# Reading a minibinder interface on glycerate 3-kinase

A histidine sits on one helix of glycerate 3-kinase, with an aspartate and an isoleucine about a turn away. Its ring offers both a flat surface and hydrogen bonding, a mix of oily and polar chemistry found across this mostly helical site.

The target sequence, which may be one domain of the enzyme: MTLTEFIKSHDKAILAIDRLRNLLGDEGFIGALDFVADIENHMKQADFEYLDWMQYLATEEENE

The starting design, an 85-residue minibinder that meets the target with two helices: SAYKRALRKNIRKNKEIVALLYVLLEYLINAIAVLQGIVAETDDGDLKDSWKQVIANFKQHKKNVEAGIKHVKAVIKAKKAELAA

A model of the two together, with the target as the first chain:
Amino acid sequence: MTLTEFIKSHDKAILAIDRLRNLLGDEGFIGALDFVADIENHMKQADFEYLDWMQYLATEEENE
Amino acid sequence: SAYKRALRKNIRKNKEIVALLYVLLEYLINAIAVLQGIVAETDDGDLKDSWKQVIANFKQHKKNVEAGIKHVKAVIKAKKAELAA
Repeated sequence: MTLTEFIKSHDKAILAIDRLRNLLGDEGFIGALDFVADIENHMKQADFEYLDWMQYLATEEENE
Repeated sequence: SAYKRALRKNIRKNKEIVALLYVLLEYLINAIAVLQGIVAETDDGDLKDSWKQVIANFKQHKKNVEAGIKHVKAVIKAKKAELAA
């Protein structure tokens, strides 16, 4: 999987979370809202760590 | 009837919920694979452990999403049976 494909999958998942929040709220699945929020929070944590990793690799590739 | 029309609308909304859960499942599967590759290339033990914690969290979410899909599919099946009665 390429970085571009992963970013697309990530963006699609963020849009899905937004839509799920609305649908789960409308259906009264209030406990499931906490579940979706936990997924989103861990995705944001992974985004920060992934960006640090990518910046680290870019610095090493410059070698200067 | 208004009841059956509301039931059909509810079934459509729950089918959309299932579709969105599959989008999350696909992301989690992809994210786990990407992160496992990063762990394999990382020599720093502390950074490795940090990524392994993220992987563990995503694996738990994958299990929860799979369970959620099964649950909502069962709800849809029951509502379709109610509609047909």

All structures and binding outcomes here are a model's predictions, not measurements. Each round makes substitutions in the best design so far and is compared with it.

## The middle of the two helices

What happens with V23→I and V54→Q? Computed binding stays about level, and the starting design stands. Isoleucine rests on the target's K12 and A16 just as valine does, while binder position 54 only grazes the target with either side chain.

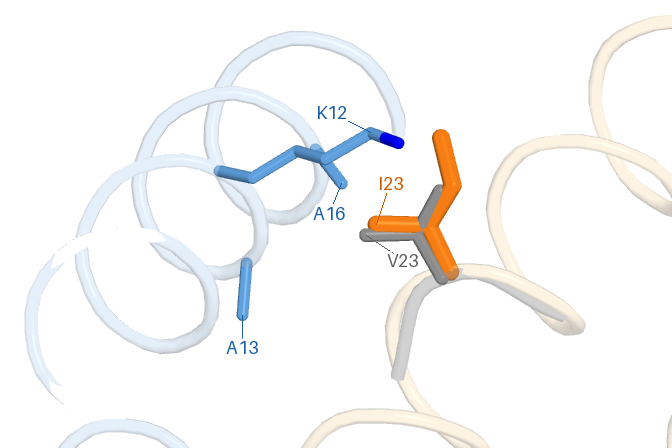
V23→I beside target K12, A13 and A16, with the old side chain gray, the new one orange and target residues blue. Here and below, any dashes link polar atoms that lie close in one sampled model; the text goes by what most predictions agree on, which may be fewer bonds.

How do L20→I and Y27→F fare together? Computed binding drops sharply. Beforehand, the leucine lies against target A16, R19 and L20, and the tyrosine against F6, S9, H10, A13 and M43. The model cannot place the variant reliably, so there are no new contacts to explain the loss.

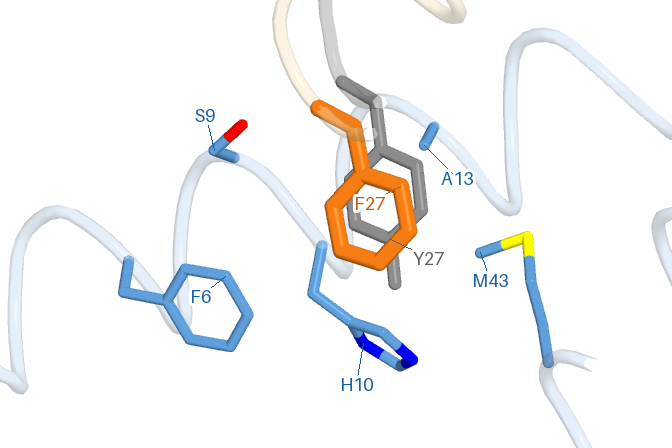
Y27→F with target F6, S9, H10, A13 and M43.

What about N30→Y with H61→L? This variant is less likely to bind, by the model. Both positions keep their neighbors, but binder position 30 gives up its hydrogen bond to target S9, and position 61 its bond to target H42. Either loss could be responsible.

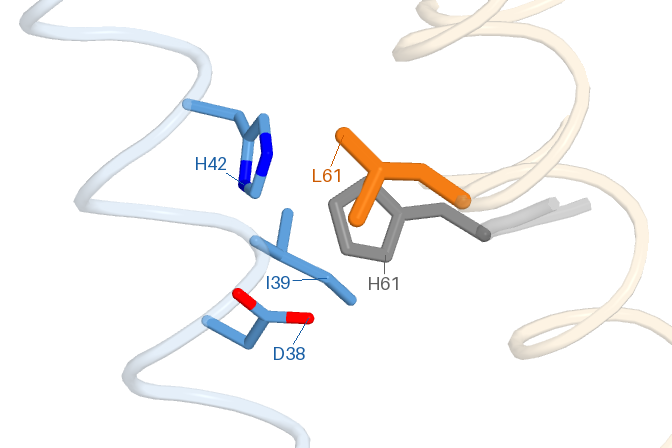
H61→L facing target D38, I39 and H42.

And H61→N alone? The prediction hardly moves, so the histidine stays. Asparagine still touches target I39 and hydrogen-bonds to H42, adding a bond to D38. A small polar side chain can apparently stand in for the ring.

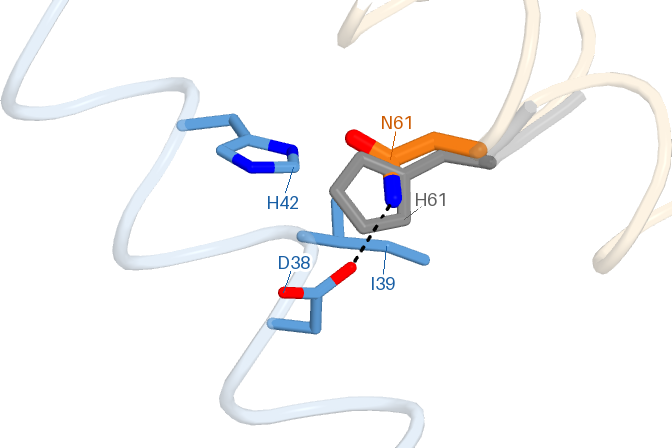
H61→N facing target D38, I39 and H42.

What does V65→Y do? It sends computed binding far down. Valine sits against target F35, whereas tyrosine meets I39 instead, and the binder's N57 and F58 lose touch with target H42. The bulky ring probably disturbs how the second helix is seated.

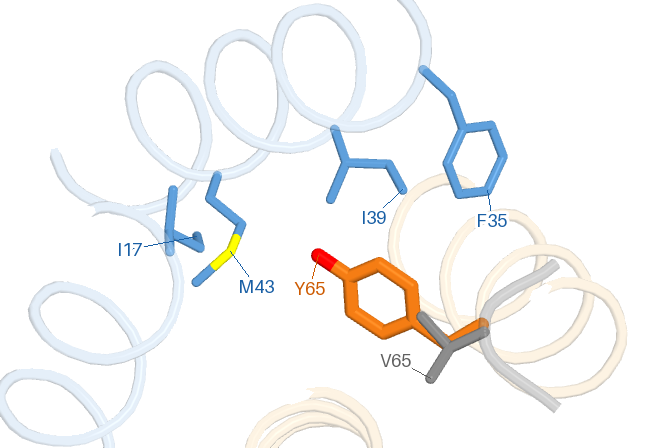
V65→Y among target I17, F35, I39 and M43.

## The ends of the interface

Where do I38→K and V54→Q lead? Computed binding goes up, and both are carried forward. Lysine keeps isoleucine's contact with target W53 but leaves Y50, while glutamine only brushes A46 and E49. Elsewhere, binder K13 and N14 reach target E27. A positive charge may suit this acidic target, though no round tests the lysine alone.

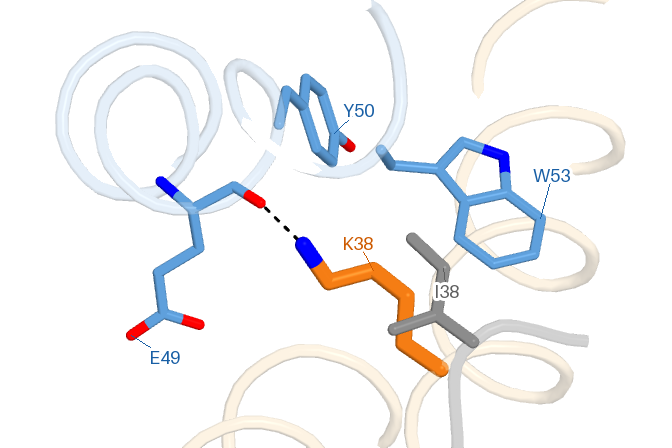
I38→K near target E49, Y50 and W53.

Does N10→S make a difference? By the model, binding becomes more likely, and serine joins the best design so far. It hydrogen-bonds to target E27 just as asparagine does, so the local contacts don't explain the gain. Farther off, binder A31 meets target F6 and binder V75 meets target F29.

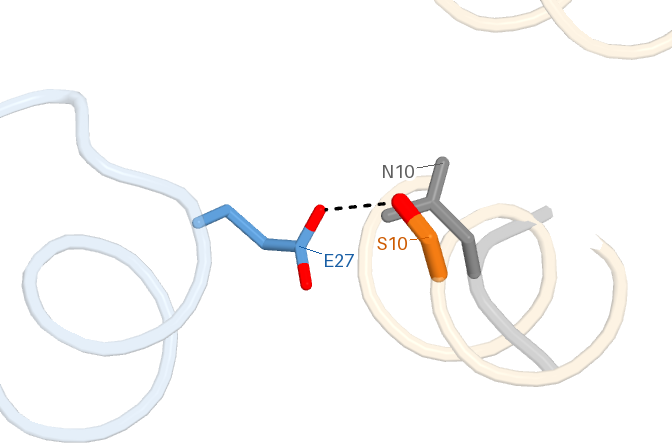
N10→S beside target E27.

## Along the first helix

What comes of I17→W with E26→T? Computed binding falls steeply. The binder's isoleucine nestles among target L20, L23, L24, E27 and F29, and tryptophan loses L23 and E27 from that set. Binder S10 also loses its bond to target E27. Position 26 only skims target S9 either way, which makes tryptophan the likelier, though unproven, cause.

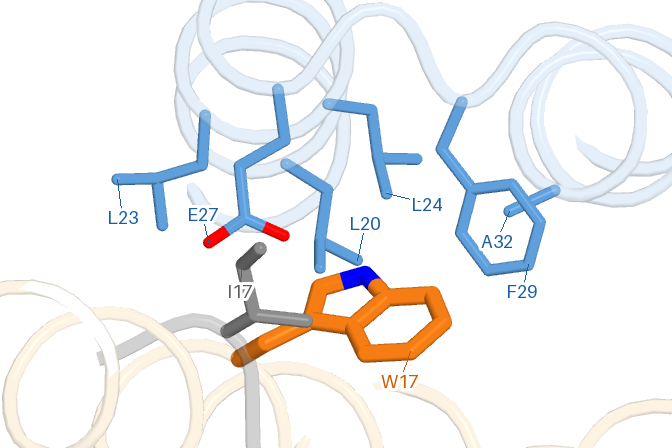
I17→W among target L20, L23, L24, E27 and F29.

How does the model treat Y27→I with H71→W? It finds binding much less likely. Isoleucine keeps target A13 and M43 and picks up K12, but loses the tyrosine's contacts with F6 and H10. Tryptophan leans on target F29, which histidine only grazes. Losing the ring at binder position 27 is a plausible cause, although the pair cannot be separated.

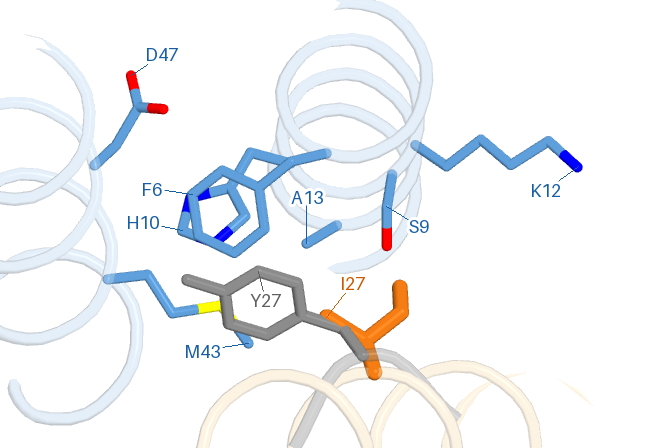
Y27→I with target F6, H10, K12, A13 and M43.

What follows from N14→R and S50→L? Computed binding goes down. Arginine turns a hydrogen bond with target E27 into a salt bridge, and leucine makes fuller contact with target E49. Meanwhile binder S10 lets go of E27, and binder K13 leaves target L23 and D26 to pair with it. The new bridges may disrupt a better arrangement.

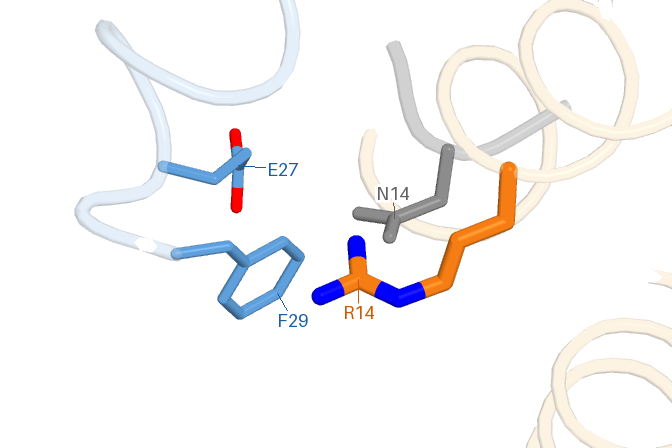
N14→R beside target E27 and F29.

Do E16→D and L21→F shift the prediction? Computed binding is about the same, and neither is kept. The shorter aspartate loses the salt bridge to target R19, while phenylalanine extends from target L20 to L24 and F35. A loss and a gain may cancel, or both may matter little.

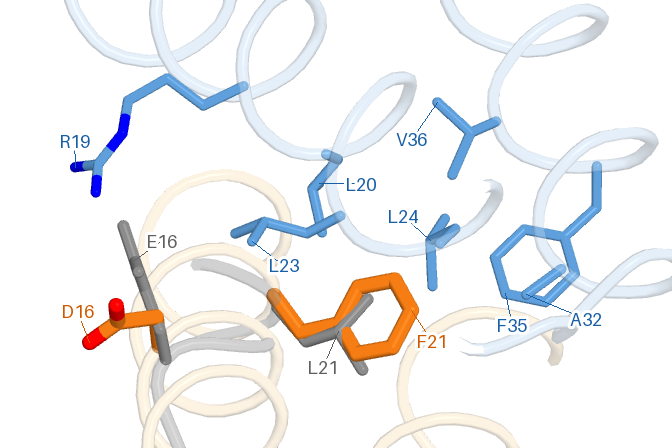
L21→F and E16→D with target R19, L20, L23, L24 and F35.

What if Y27→F is paired with L20→K? Predicted binding holds steady, leaving the best design so far unchanged. Lysine covers target A16, R19 and L20 as leucine does, and phenylalanine retains the tyrosine's partners, so the hydroxyl looks dispensable. This casts suspicion on L20→I in the earlier pairing, perhaps because isoleucine branches close to the backbone, though the surrounding design has since changed.

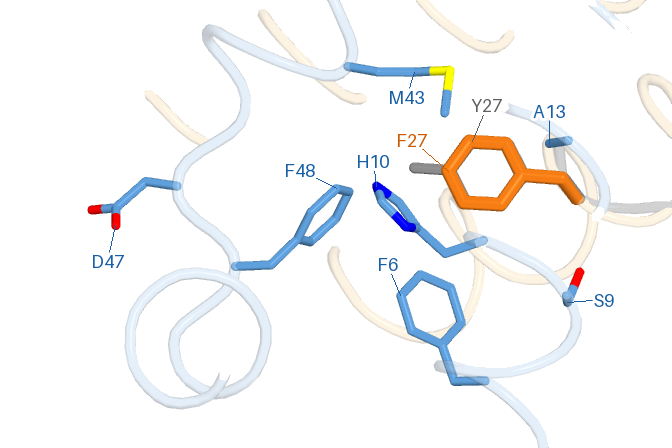
Y27→F against target F6, S9, H10, A13 and M43.

## The leucine patch and the histidine face

How do I17→M and H61→W play out? The model rates binding less likely. Methionine keeps all of isoleucine's partners. Tryptophan reaches target F35 but loses D38 and the hydrogen bond to H42, and binder N57 slips away from H42 too. That echoes H61→L, although neither substitution at 61 is tested alone.

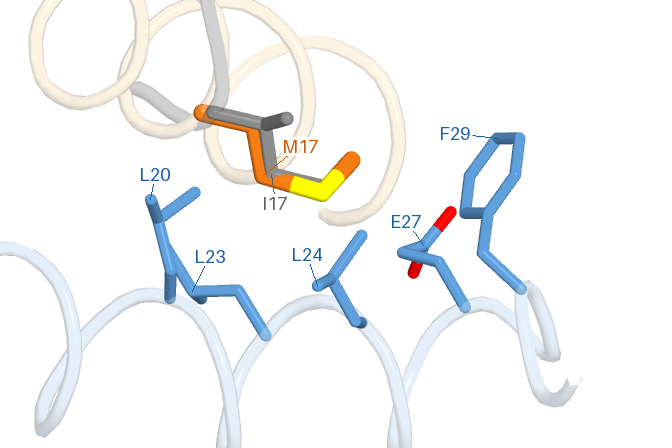
I17→M among target L20, L23, L24, E27 and F29.

What is the effect of L20→R with L24→G? Computed binding declines. Arginine still touches target A16 and L20, and it hydrogen-bonds to the backbone of L15 and A16. Glycine all but abandons the leucine's contacts with target A13, I17 and L20. It probably leaves a gap and may loosen the helix, but arginine could share the blame.

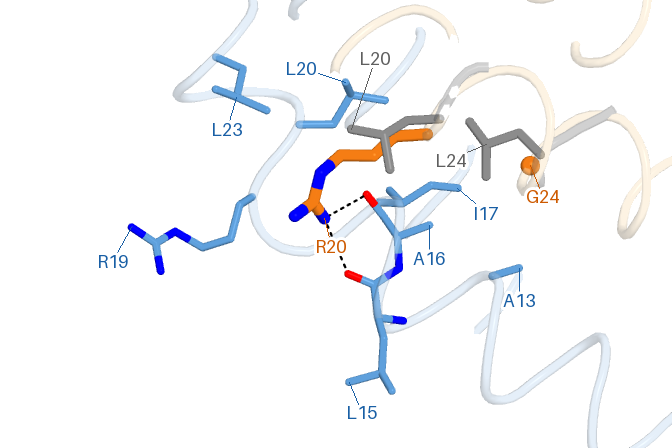
L20→R and L24→G with target A13, L15, A16, I17, R19 and L20.

What do K13→R and H61→D bring? Computed binding rises, and both are kept. Arginine moves the lysine's salt bridge from target D26 to E27 while staying against L23. Aspartate no longer touches target D38 but retains I39 and the hydrogen bond to H42. Binder N14 also gains target F29, and binder L21 gains target F35. Either substitution, or both, may be responsible.

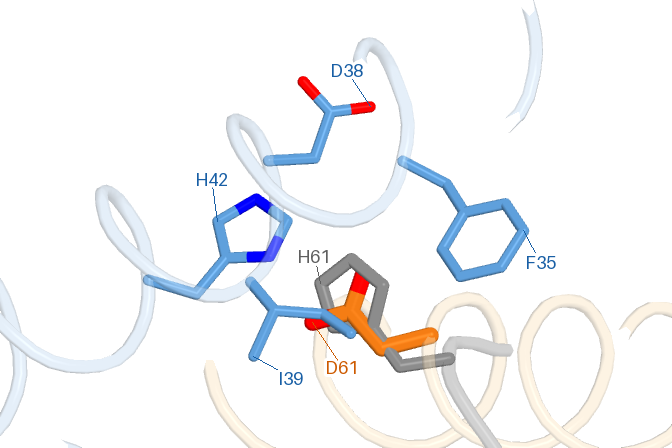
H61→D near target F35, D38, I39 and H42.

And I17→W by itself? Binding is less likely, according to the model. Tryptophan loses isoleucine's contact with target L20, as does the binder's L21, and binder N14 no longer rests on target E27 and F29. With the substitution isolated, the likeliest reading is that this patch fits so large a ring poorly.

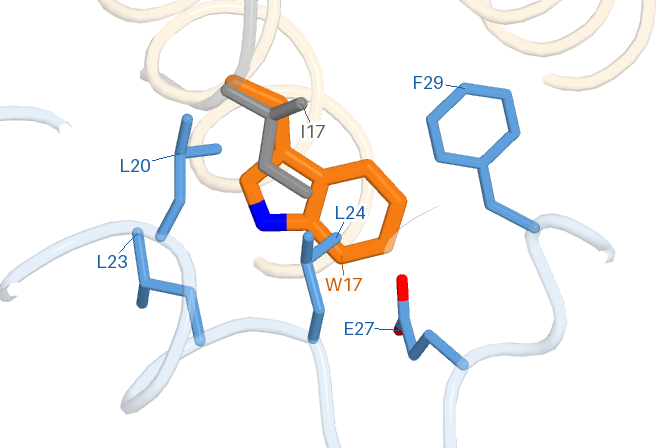
I17→W against target L20, L23, L24, E27 and F29.

## The whole interface

The best design overall carries N10→S, K13→R, I38→K, V54→Q and H61→D. Its computed binding is far above that of the start, and the model is confident in its interface.

Its sequence: SAYKRALRKSIRRNKEIVALLYVLLEYLINAIAVLQGKVAETDDGDLKDSWKQQIANFKQDKKNVEAGIKHVKAVIKAKKAELAA

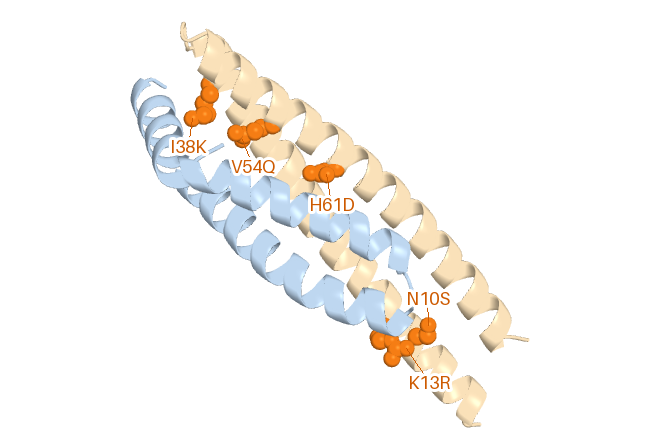
The whole final complex, with the target pale blue, the binder pale orange and side chains that differ from the start as orange spheres.

The predictions favor a closely fitted hydrophobic stripe on the binder's first helix: isoleucine at 17 against the target's leucine patch, leucine at 24 against target A13, I17 and L20, and an aromatic ring at 27 beside target F6 and H10. Binder position 20 accepts leucine or lysine. On the second helix, they favor a compact valine at 65 against target F35 and a polar residue at 61 that hydrogen-bonds to target H42.

At the ends, the favored chemistry is polar. Binder S10, R13, N14 and K79 gather around target E27, while binder K38 pairs with target D52 in the final model.

The clearest things to avoid are tryptophan at binder position 17 and tyrosine at 65, each of which lowers computed binding alone. Paired substitutions also argue, less firmly, against isoleucine at 20 or 27, glycine at 24, arginine at 14, and leucine or tryptophan at 61.